# Side-chain replacements in a nanobody against a Bacteroidota signal transducing protein

The target is a signal transducing protein from Bacteroidota, or possibly one domain of it.

Target sequence: MRDWQSVFKDNREYRALIVKEVLEDLDMQPVIVNKKVSAYGFGNFEIFVAPDQVIRAIKIIKEEIKFE

Starting nanobody, numbered sequentially along the chain: DVQLVESGGGLVQAGGSLRLSCAASGFTFDNYLMYWGRQAPGKGREWVSGIYPDPGYKAYASSVKGRFTISRDNAKNTLYLQMNNLKPEDTALYYCVKSNYDPNSDIIITTTFKYWGQGTQVTVSS

The predicted pose of the binder on its target:
Amino acid sequence: MRDWQSVFKDNREYRALIVKEVLEDLDMQPVIVNKKVSAYGFGNFEIFVAPDQVIRAIKIIKEEIKFE
Amino acid sequence: DVQLVESGGGLVQAGGSLRLSCAASGFTFDNYLMYWGRQAPGKGREWVSGIYPDPGYKAYASSVKGRFTISRDNAKNTLYLQMNNLKPEDTALYYCVKSNYDPNSDIIITTTFKYWGQGTQVTVSS
Repeated sequence: MRDWQSVFKDNREYRALIVKEVLEDLDMQPVIVNKKVSAYGFGNFEIFVAPDQVIRAIKIIKEEIKFE
Repeated sequence: DVQLVESGGGLVQAGGSLRLSCAASGFTFDNYLMYWGRQAPGKGREWVSGIYPDPGYKAYASSVKGRFTISRDNAKNTLYLQMNNLKPEDTALYYCVKSNYDPNSDIIITTTFKYWGQGTQVTVSS
């Protein structure tokens, strides 16, 4: 995925999954990277989108999703 | 086969309450993130609220936070949405969605196939 950029990073799986589902429903084609696949290190979940979606994705995550 | 059947919609006045249910079958319900979406006539789909297999972990759209409560009963394979203080803007077809994420996968999954129910109509009059 050339030029794709990270718009969300969290070590809590449920938060990353919710972000992925929200952005996916908006046709933003998010990619989730699960860094916990590294068996011996700390992992994070990261969400990437194409460059033309970055500003929109960051706004949605910041303003529209309220985690508990 | 995966099947999701929503119920509990109806006509209600502004300020009222409804409780939606989604009966799920054909998969291991307690392994999957579940969520509610809605679609008003002539508008795109809107994500409403999601809940993790561990039901203490959940999130809400800003427009419904504090008014809606998502829950699940893993023993009954049922997803719920308690909707309080309903507004005309909440009028929509509400549908439950099974996430395509496999909780046993620690690797990037690019497939995004989701299963939707047929929905239940919620109409809020002024």

Every structure and every effect on binding described here is a computed prediction, not a measurement.

## CDR2 and CDR3 contacts

The first variant combines K58V in the nanobody's CDR2 with S99A in its CDR3, and computed binding goes down. V58 keeps the backbone hydrogen bond to target E68 and adds packing against it. A99 still touches target E21 but lacks the hydroxyl that hydrogen-bonded to it. Elsewhere, nanobody R45 gains polar contacts with target D25 and D27, while nanobody S62 loses a hydrogen bond to target E64. Either replacement could be responsible, and the starting design remains the parent sequence.

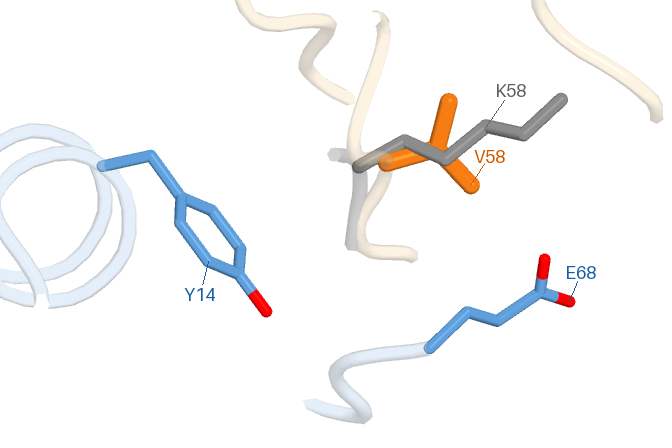
K58V is shown with target Y14 and E68, with the old side chain in gray, the new one in orange and the target's residues in blue. Dashes in these pictures mark polar contacts in a single prediction; only those that persist from model to model count as bonds in the text.

With Y52F in CDR2, computed binding also goes down. The tyrosine packs against target E13 and Y14 and hydrogen-bonds to E13. Phenylalanine keeps the packing and reaches L17 as well, but cannot make the hydrogen bond. The polar tip of the ring may suit this spot beside a glutamate better than a bare hydrocarbon edge does, and Y52 stays.

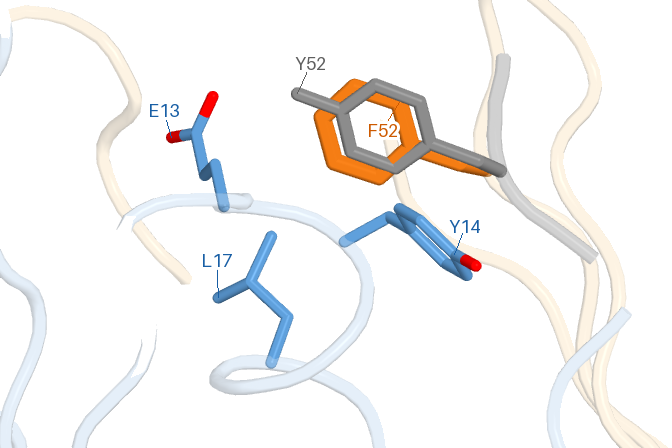
Y52F is shown with target E13, Y14 and L17.

A59I, also in CDR2, sends computed binding sharply down. Alanine rests its single methyl group against target I18 and F67, whereas with isoleucine the complex can no longer be modelled reliably. A larger hydrophobic side chain helps only where there is room, and this spot probably has little. The parent sequence keeps alanine.

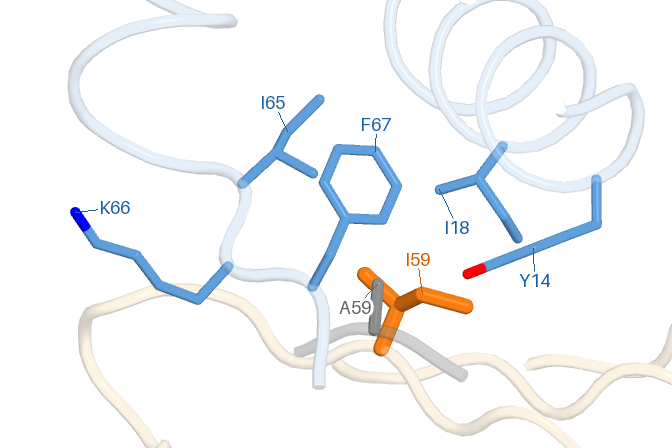
A59I is shown with target Y14, I18, I65, K66 and F67.

The CDR3 replacement I108V leaves computed binding about level. Isoleucine packs against I32 in a target strand, and the shorter valine touches the adjacent V33 instead. One hydrophobic contact seems to stand in for the other, and the replacement is not carried forward.

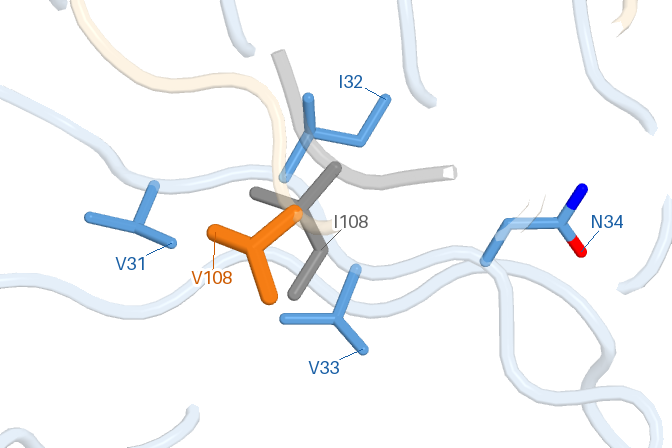
I108V is shown with target V31, I32, V33 and N34.

## Around the target's helix from E13 to D25

Y35K changes CDR1, and computed binding goes down. The tyrosine lies against target E21 and D25 and hydrogen-bonds to D25. Lysine forms salt bridges with both but packs only against E21. Salt bridges are not automatic gains, because charged groups must shed water to pair up, and the broad ring may simply fit better. Y35 is retained.

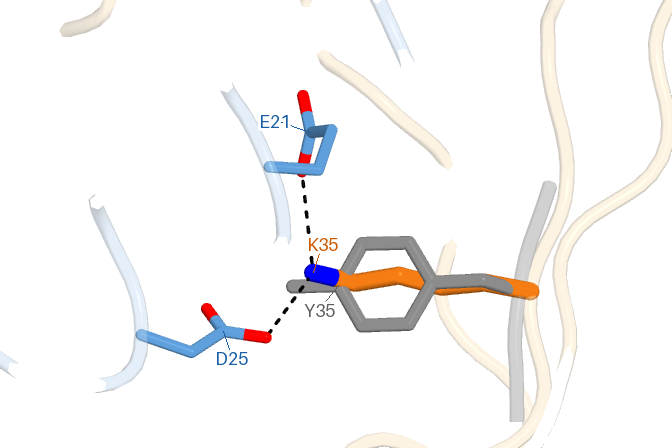
Y35K is shown with target E21 and D25.

When A59M in CDR2 is paired with I108Y in CDR3, computed binding goes down steeply. In the parent sequence, A59 touches target I18 and F67, and I108 touches target I32. The variant has no dependable bound arrangement to compare with these. Crowding at position 59 would agree with the isoleucine result, but the tyrosine may contribute too. Neither is kept.

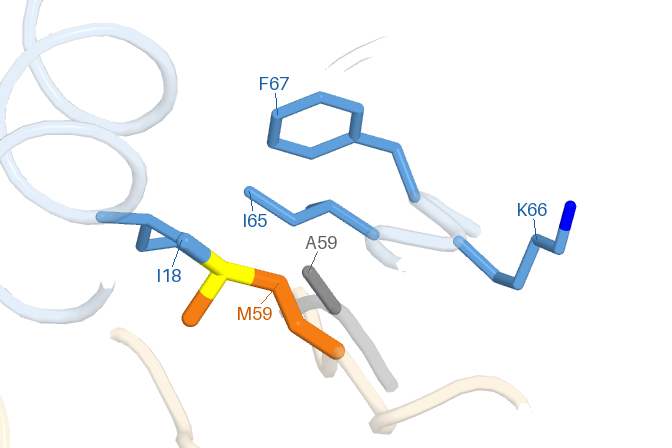
A59M is shown with target I18, I65, K66 and F67.

Computed binding goes down with K114H in CDR3. The lysine forms salt bridges with a cluster of target acids, E21, E24 and D25. Histidine hydrogen-bonds to and packs against the two glutamates, but no longer engages D25. Being shorter and mostly uncharged at neutral pH, it is probably a poorer match for so much negative charge, so lysine stays.

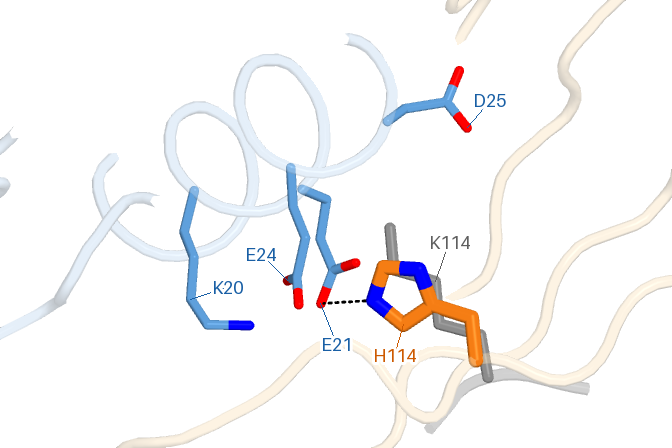
K114H is shown with target K20, E21, E24 and D25.

For L33I in CDR1, computed binding again goes down. Both isomers pack against target L17, but in the variant nanobody S99 loses its hydrogen bond to target E21. Isoleucine branches closer to the backbone, which may disturb its neighbours even though size and hydrophobicity are unchanged. The parent sequence keeps leucine.

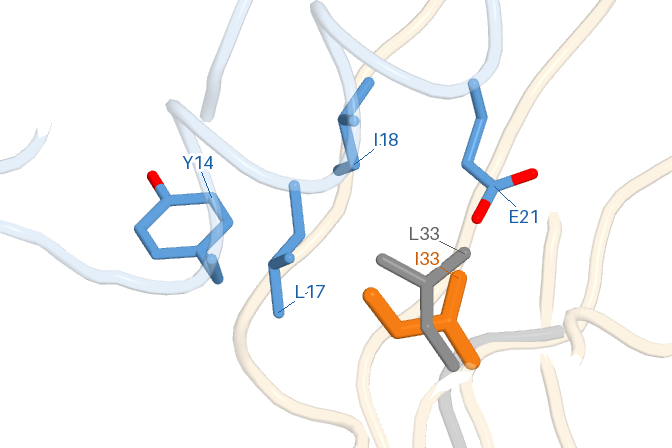
L33I is shown with target Y14, L17, I18 and E21.

## The CDR1 and CDR2 loops

The next variant carries Y32V in CDR1 and P53M in CDR2, and computed binding goes up. Neither position makes a lasting contact with the target, before or after, and nanobody Y52 even loses its hydrogen bond to target E13. The contacts therefore do not explain the gain. A change in loop shape or flexibility is possible, but neither replacement can be credited alone. Both enter the parent sequence.

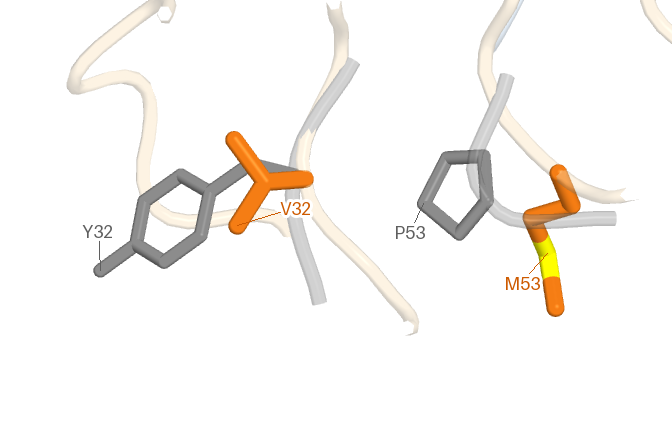
Y32V and P53M are shown, with no target residue close enough to be drawn.

From this new parent sequence, Y57I in CDR2 brings computed binding down. Tyrosine and isoleucine both pack against target Y14, while nanobody T112 switches its hydrogen bond from target K20 to E21. A branched, purely hydrophobic side chain may be a poor partner for Y14 here, although the contacts give no clear reason. The variant is set aside.

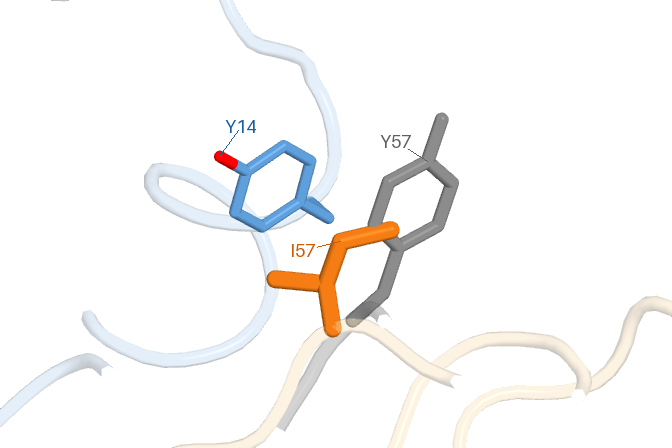
Y57I is shown with target Y14.

With A59W in CDR2, computed binding goes a long way down. The snug contact of alanine with target I18 and F67 gives way to a complex whose arrangement is too uncertain to interpret. All three larger side chains at position 59, two of them tested alone, have had this result, which points to a tight space. Alanine remains.

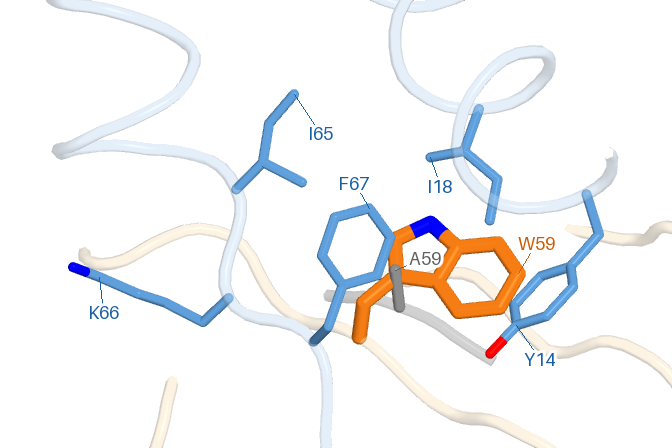
A59W is shown with target Y14, I18, I65, K66 and F67.

Y57D puts an acid in CDR2, and computed binding goes up. Aspartate still packs against target Y14, and nearby nanobody Y52 regains both its packing and its hydrogen bond with target E13. Since isoleucine did not help, removing the ring is evidently not enough. A short, polar side chain may let the loop settle more favorably beside Y14. D57 joins the parent sequence.

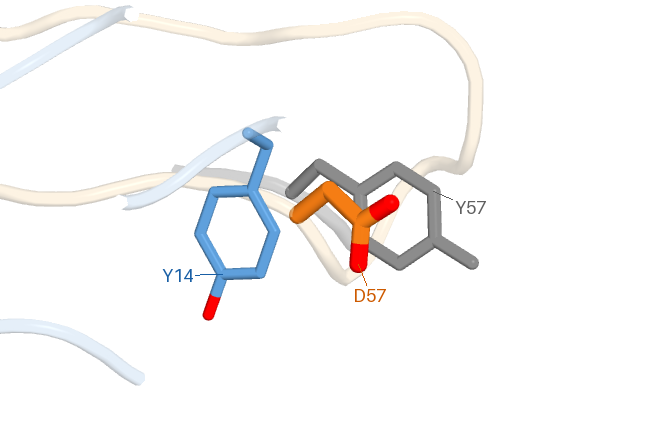
Y57D is shown with target Y14.

## The CDR3 loop

Computed binding hardly moves with P103A. Proline and alanine alike only graze target E13 and N34. Two packing contacts disappear, between nanobody Y101 and target I32 and between nanobody I108 and target V31, at no evident cost. The proline ring appears dispensable at this edge of the interface, but with nothing gained it is left in place.

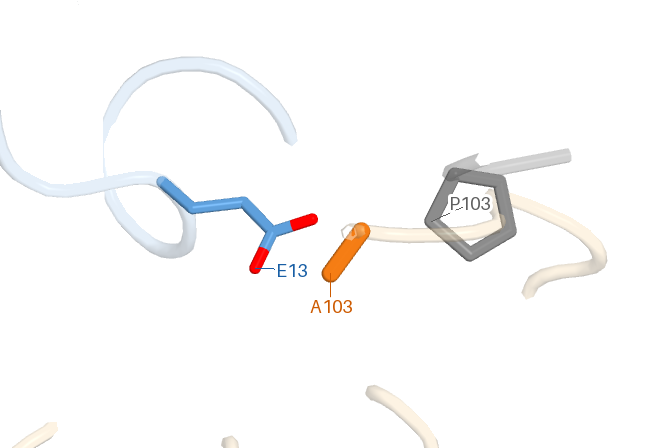
P103A is shown with target E13.

S99Y enlarges a CDR3 side chain, and computed binding goes up. Serine's hydrogen bond to target E21 is exchanged for tyrosine packing against target L17. Nanobody L33 now also touches target Y14, and framework residue W47 gains packing with target E21 and a backbone hydrogen bond to D25. In return, nanobody Y35 lets go of D25 and nanobody Y52 loses its bond to E13.

Broader packing along the helix seems to outweigh the lost hydrogen bonds. This fits the earlier variant containing S99A, which gave up the bond to E21 without adding bulk, though K58V clouds that comparison. Y99 is carried forward.

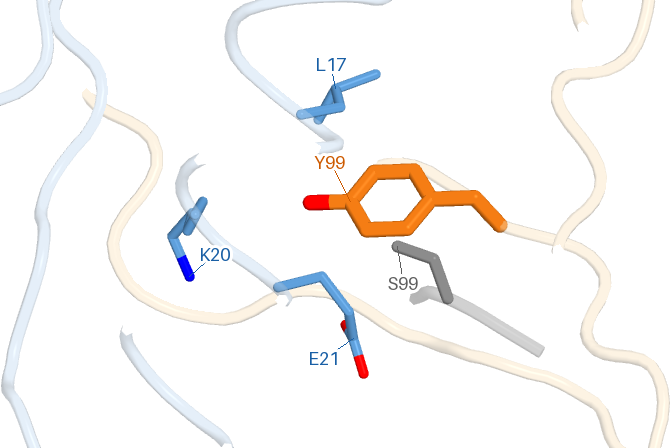
S99Y is shown with target L17, K20 and E21.

## CDR2 and its neighbours along the helix

G56S adds a small side chain to CDR2, and computed binding goes down by a wide margin. Either residue merely brushes target E68, and nanobody Y52 actually recovers its hydrogen bond to target E13, so the contacts do not account for the loss. Glycine can adopt backbone angles that strain other residues, and the loop may need that freedom. G56 stays.

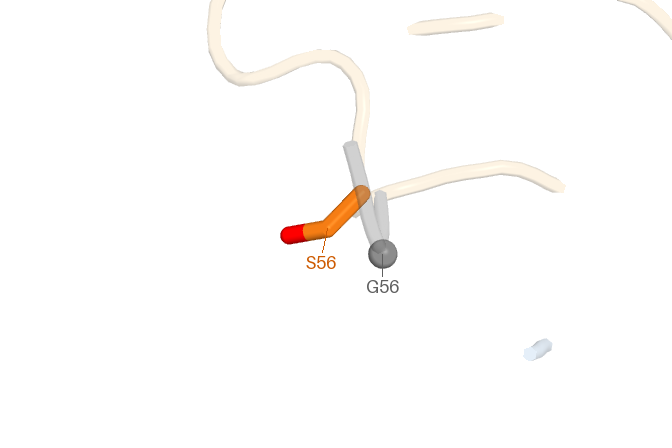
G56S is shown, with no target residue close enough to be drawn.

Combining Y52R and D57T in CDR2 takes computed binding far down. Both positions still pack against target Y14, but nanobody K58 loses its packing against target E68. Arginine forms no salt bridge with the nearby target E13 to make up for the missing ring, and threonine brings branching close to the backbone at position 57, as isoleucine did. Either change could do the harm, and both are dropped.

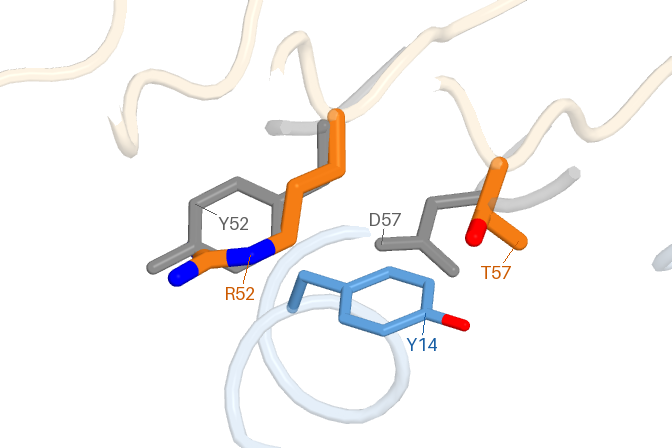
D57T and Y52R are shown with target Y14.

Y35K in CDR1 is now tested on the parent sequence containing Y99, and computed binding goes down. Here Y35 only packs against target E21, while lysine keeps that contact and adds salt bridges to E21 and D25. However, nanobody Y99 shifts from target L17 to E21, and nanobody W47 loses its contacts with E21 and D25. The lysine seems to undo packing that came with S99Y. Tyrosine is preferred in both backgrounds and is kept.

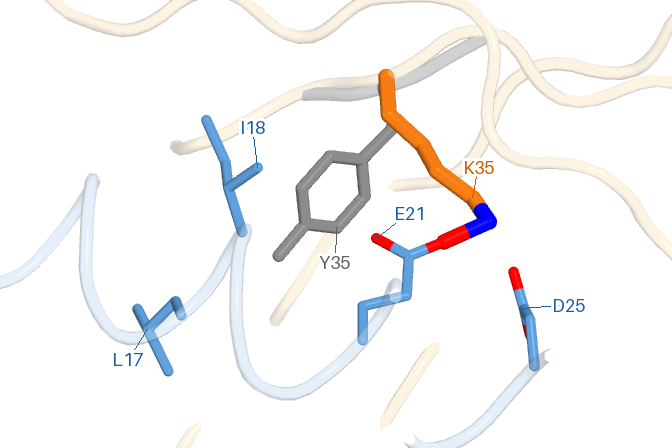
Y35K is shown with target L17, I18, E21 and D25.

The CDR2 pair G56Y and D57W drives computed binding steeply down. G56 lies just within reach of target E68 and D57 packs against target Y14, but with two large rings in their place no trustworthy complex emerges. Loss of the glycine could be enough, given the G56S result, and the tryptophan may add crowding. The parent sequence is unchanged.

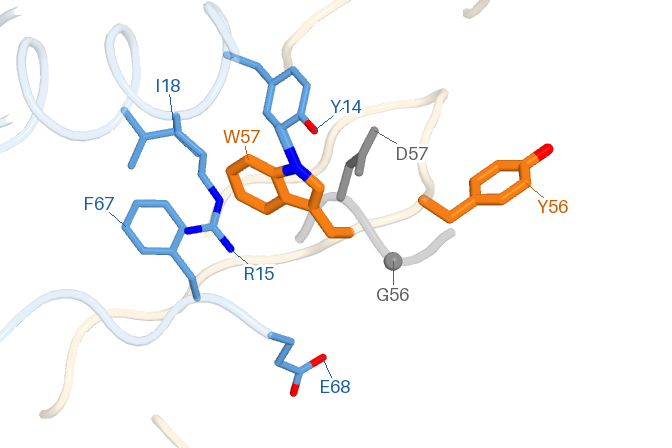
D57W and G56Y are shown with target Y14, R15, I18, F67 and E68.

With D57Y in CDR2 and D102I in CDR3, computed binding goes down. The restored tyrosine packs against target Y14 as aspartate does, and position 102 has no steady contact with the target in either form. Nanobody W47 loses its packing against target E21. The result agrees with the earlier advantage of aspartate over tyrosine at 57, although D102I may share the blame. Neither replacement is adopted.

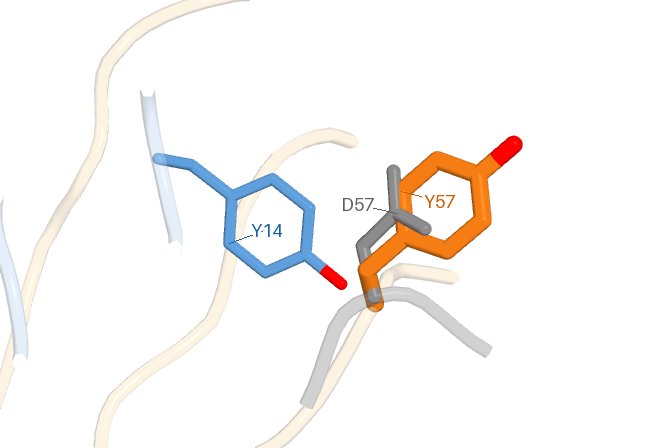
D57Y is shown with target Y14.

## The interface as a whole

The best design carries Y32V, P53M, Y57D and S99Y. Its computed binding is far above that of the starting nanobody, and its interface is predicted with confidence.

Final sequence: DVQLVESGGGLVQAGGSLRLSCAASGFTFDNVLMYWGRQAPGKGREWVSGIYMDPGDKAYASSVKGRFTISRDNAKNTLYLQMNNLKPEDTALYYCVKYNYDPNSDIIITTTFKYWGQGTQVTVSS

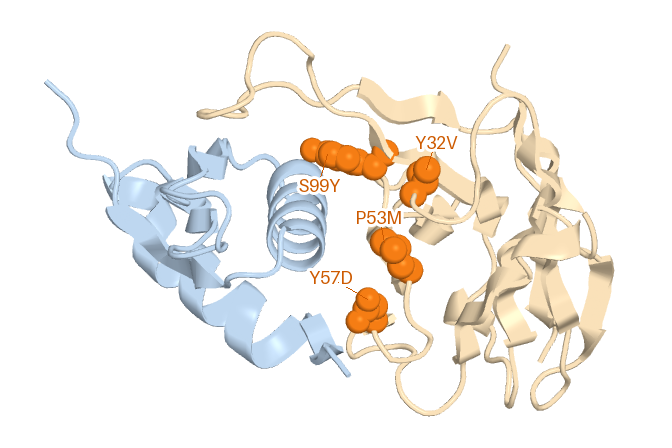
The final complex is shown with the target in pale blue, the nanobody in pale orange and the side chains that differ from the start as orange spheres.

The predictions favor hydrophobic and aromatic side chains over the target's Y14, L17, I18 and V22. Nanobody L33, W47, Y52 and Y99 provide that cover, with Y35 lying against target E21 and Y101 hydrogen-bonding to target E13. Leucine is preferred to isoleucine at 33, tyrosine to phenylalanine at 52, and tyrosine to serine at 99. At 57, beside target Y14, the short, acidic aspartate fares best among the residues tried.

Positive charge is favored at nanobody position 114, where lysine pairs with target E21 and E24, but not at 35, even though it forms salt bridges there too. Backbone hydrogen bonds hold two further regions: nanobody K58, Y60 and S62 pair with target E68, K66 and E64, while nanobody I107 and I109 pair with target N34 and I32. Nanobody K65 adds a salt bridge to target E68. Most of these residues were never varied, so their importance is inferred from the modelled structure. V32 and M53 in the nanobody are favored as a pair despite having no steady contact with the target, while P103A and I108V make little difference.

Above all, the predictions favor keeping nanobody position 59 small against target F67 and keeping glycine at 56. They argue against adding bulk at either position, and against choosing a replacement just because it adds a hydrogen bond or salt bridge.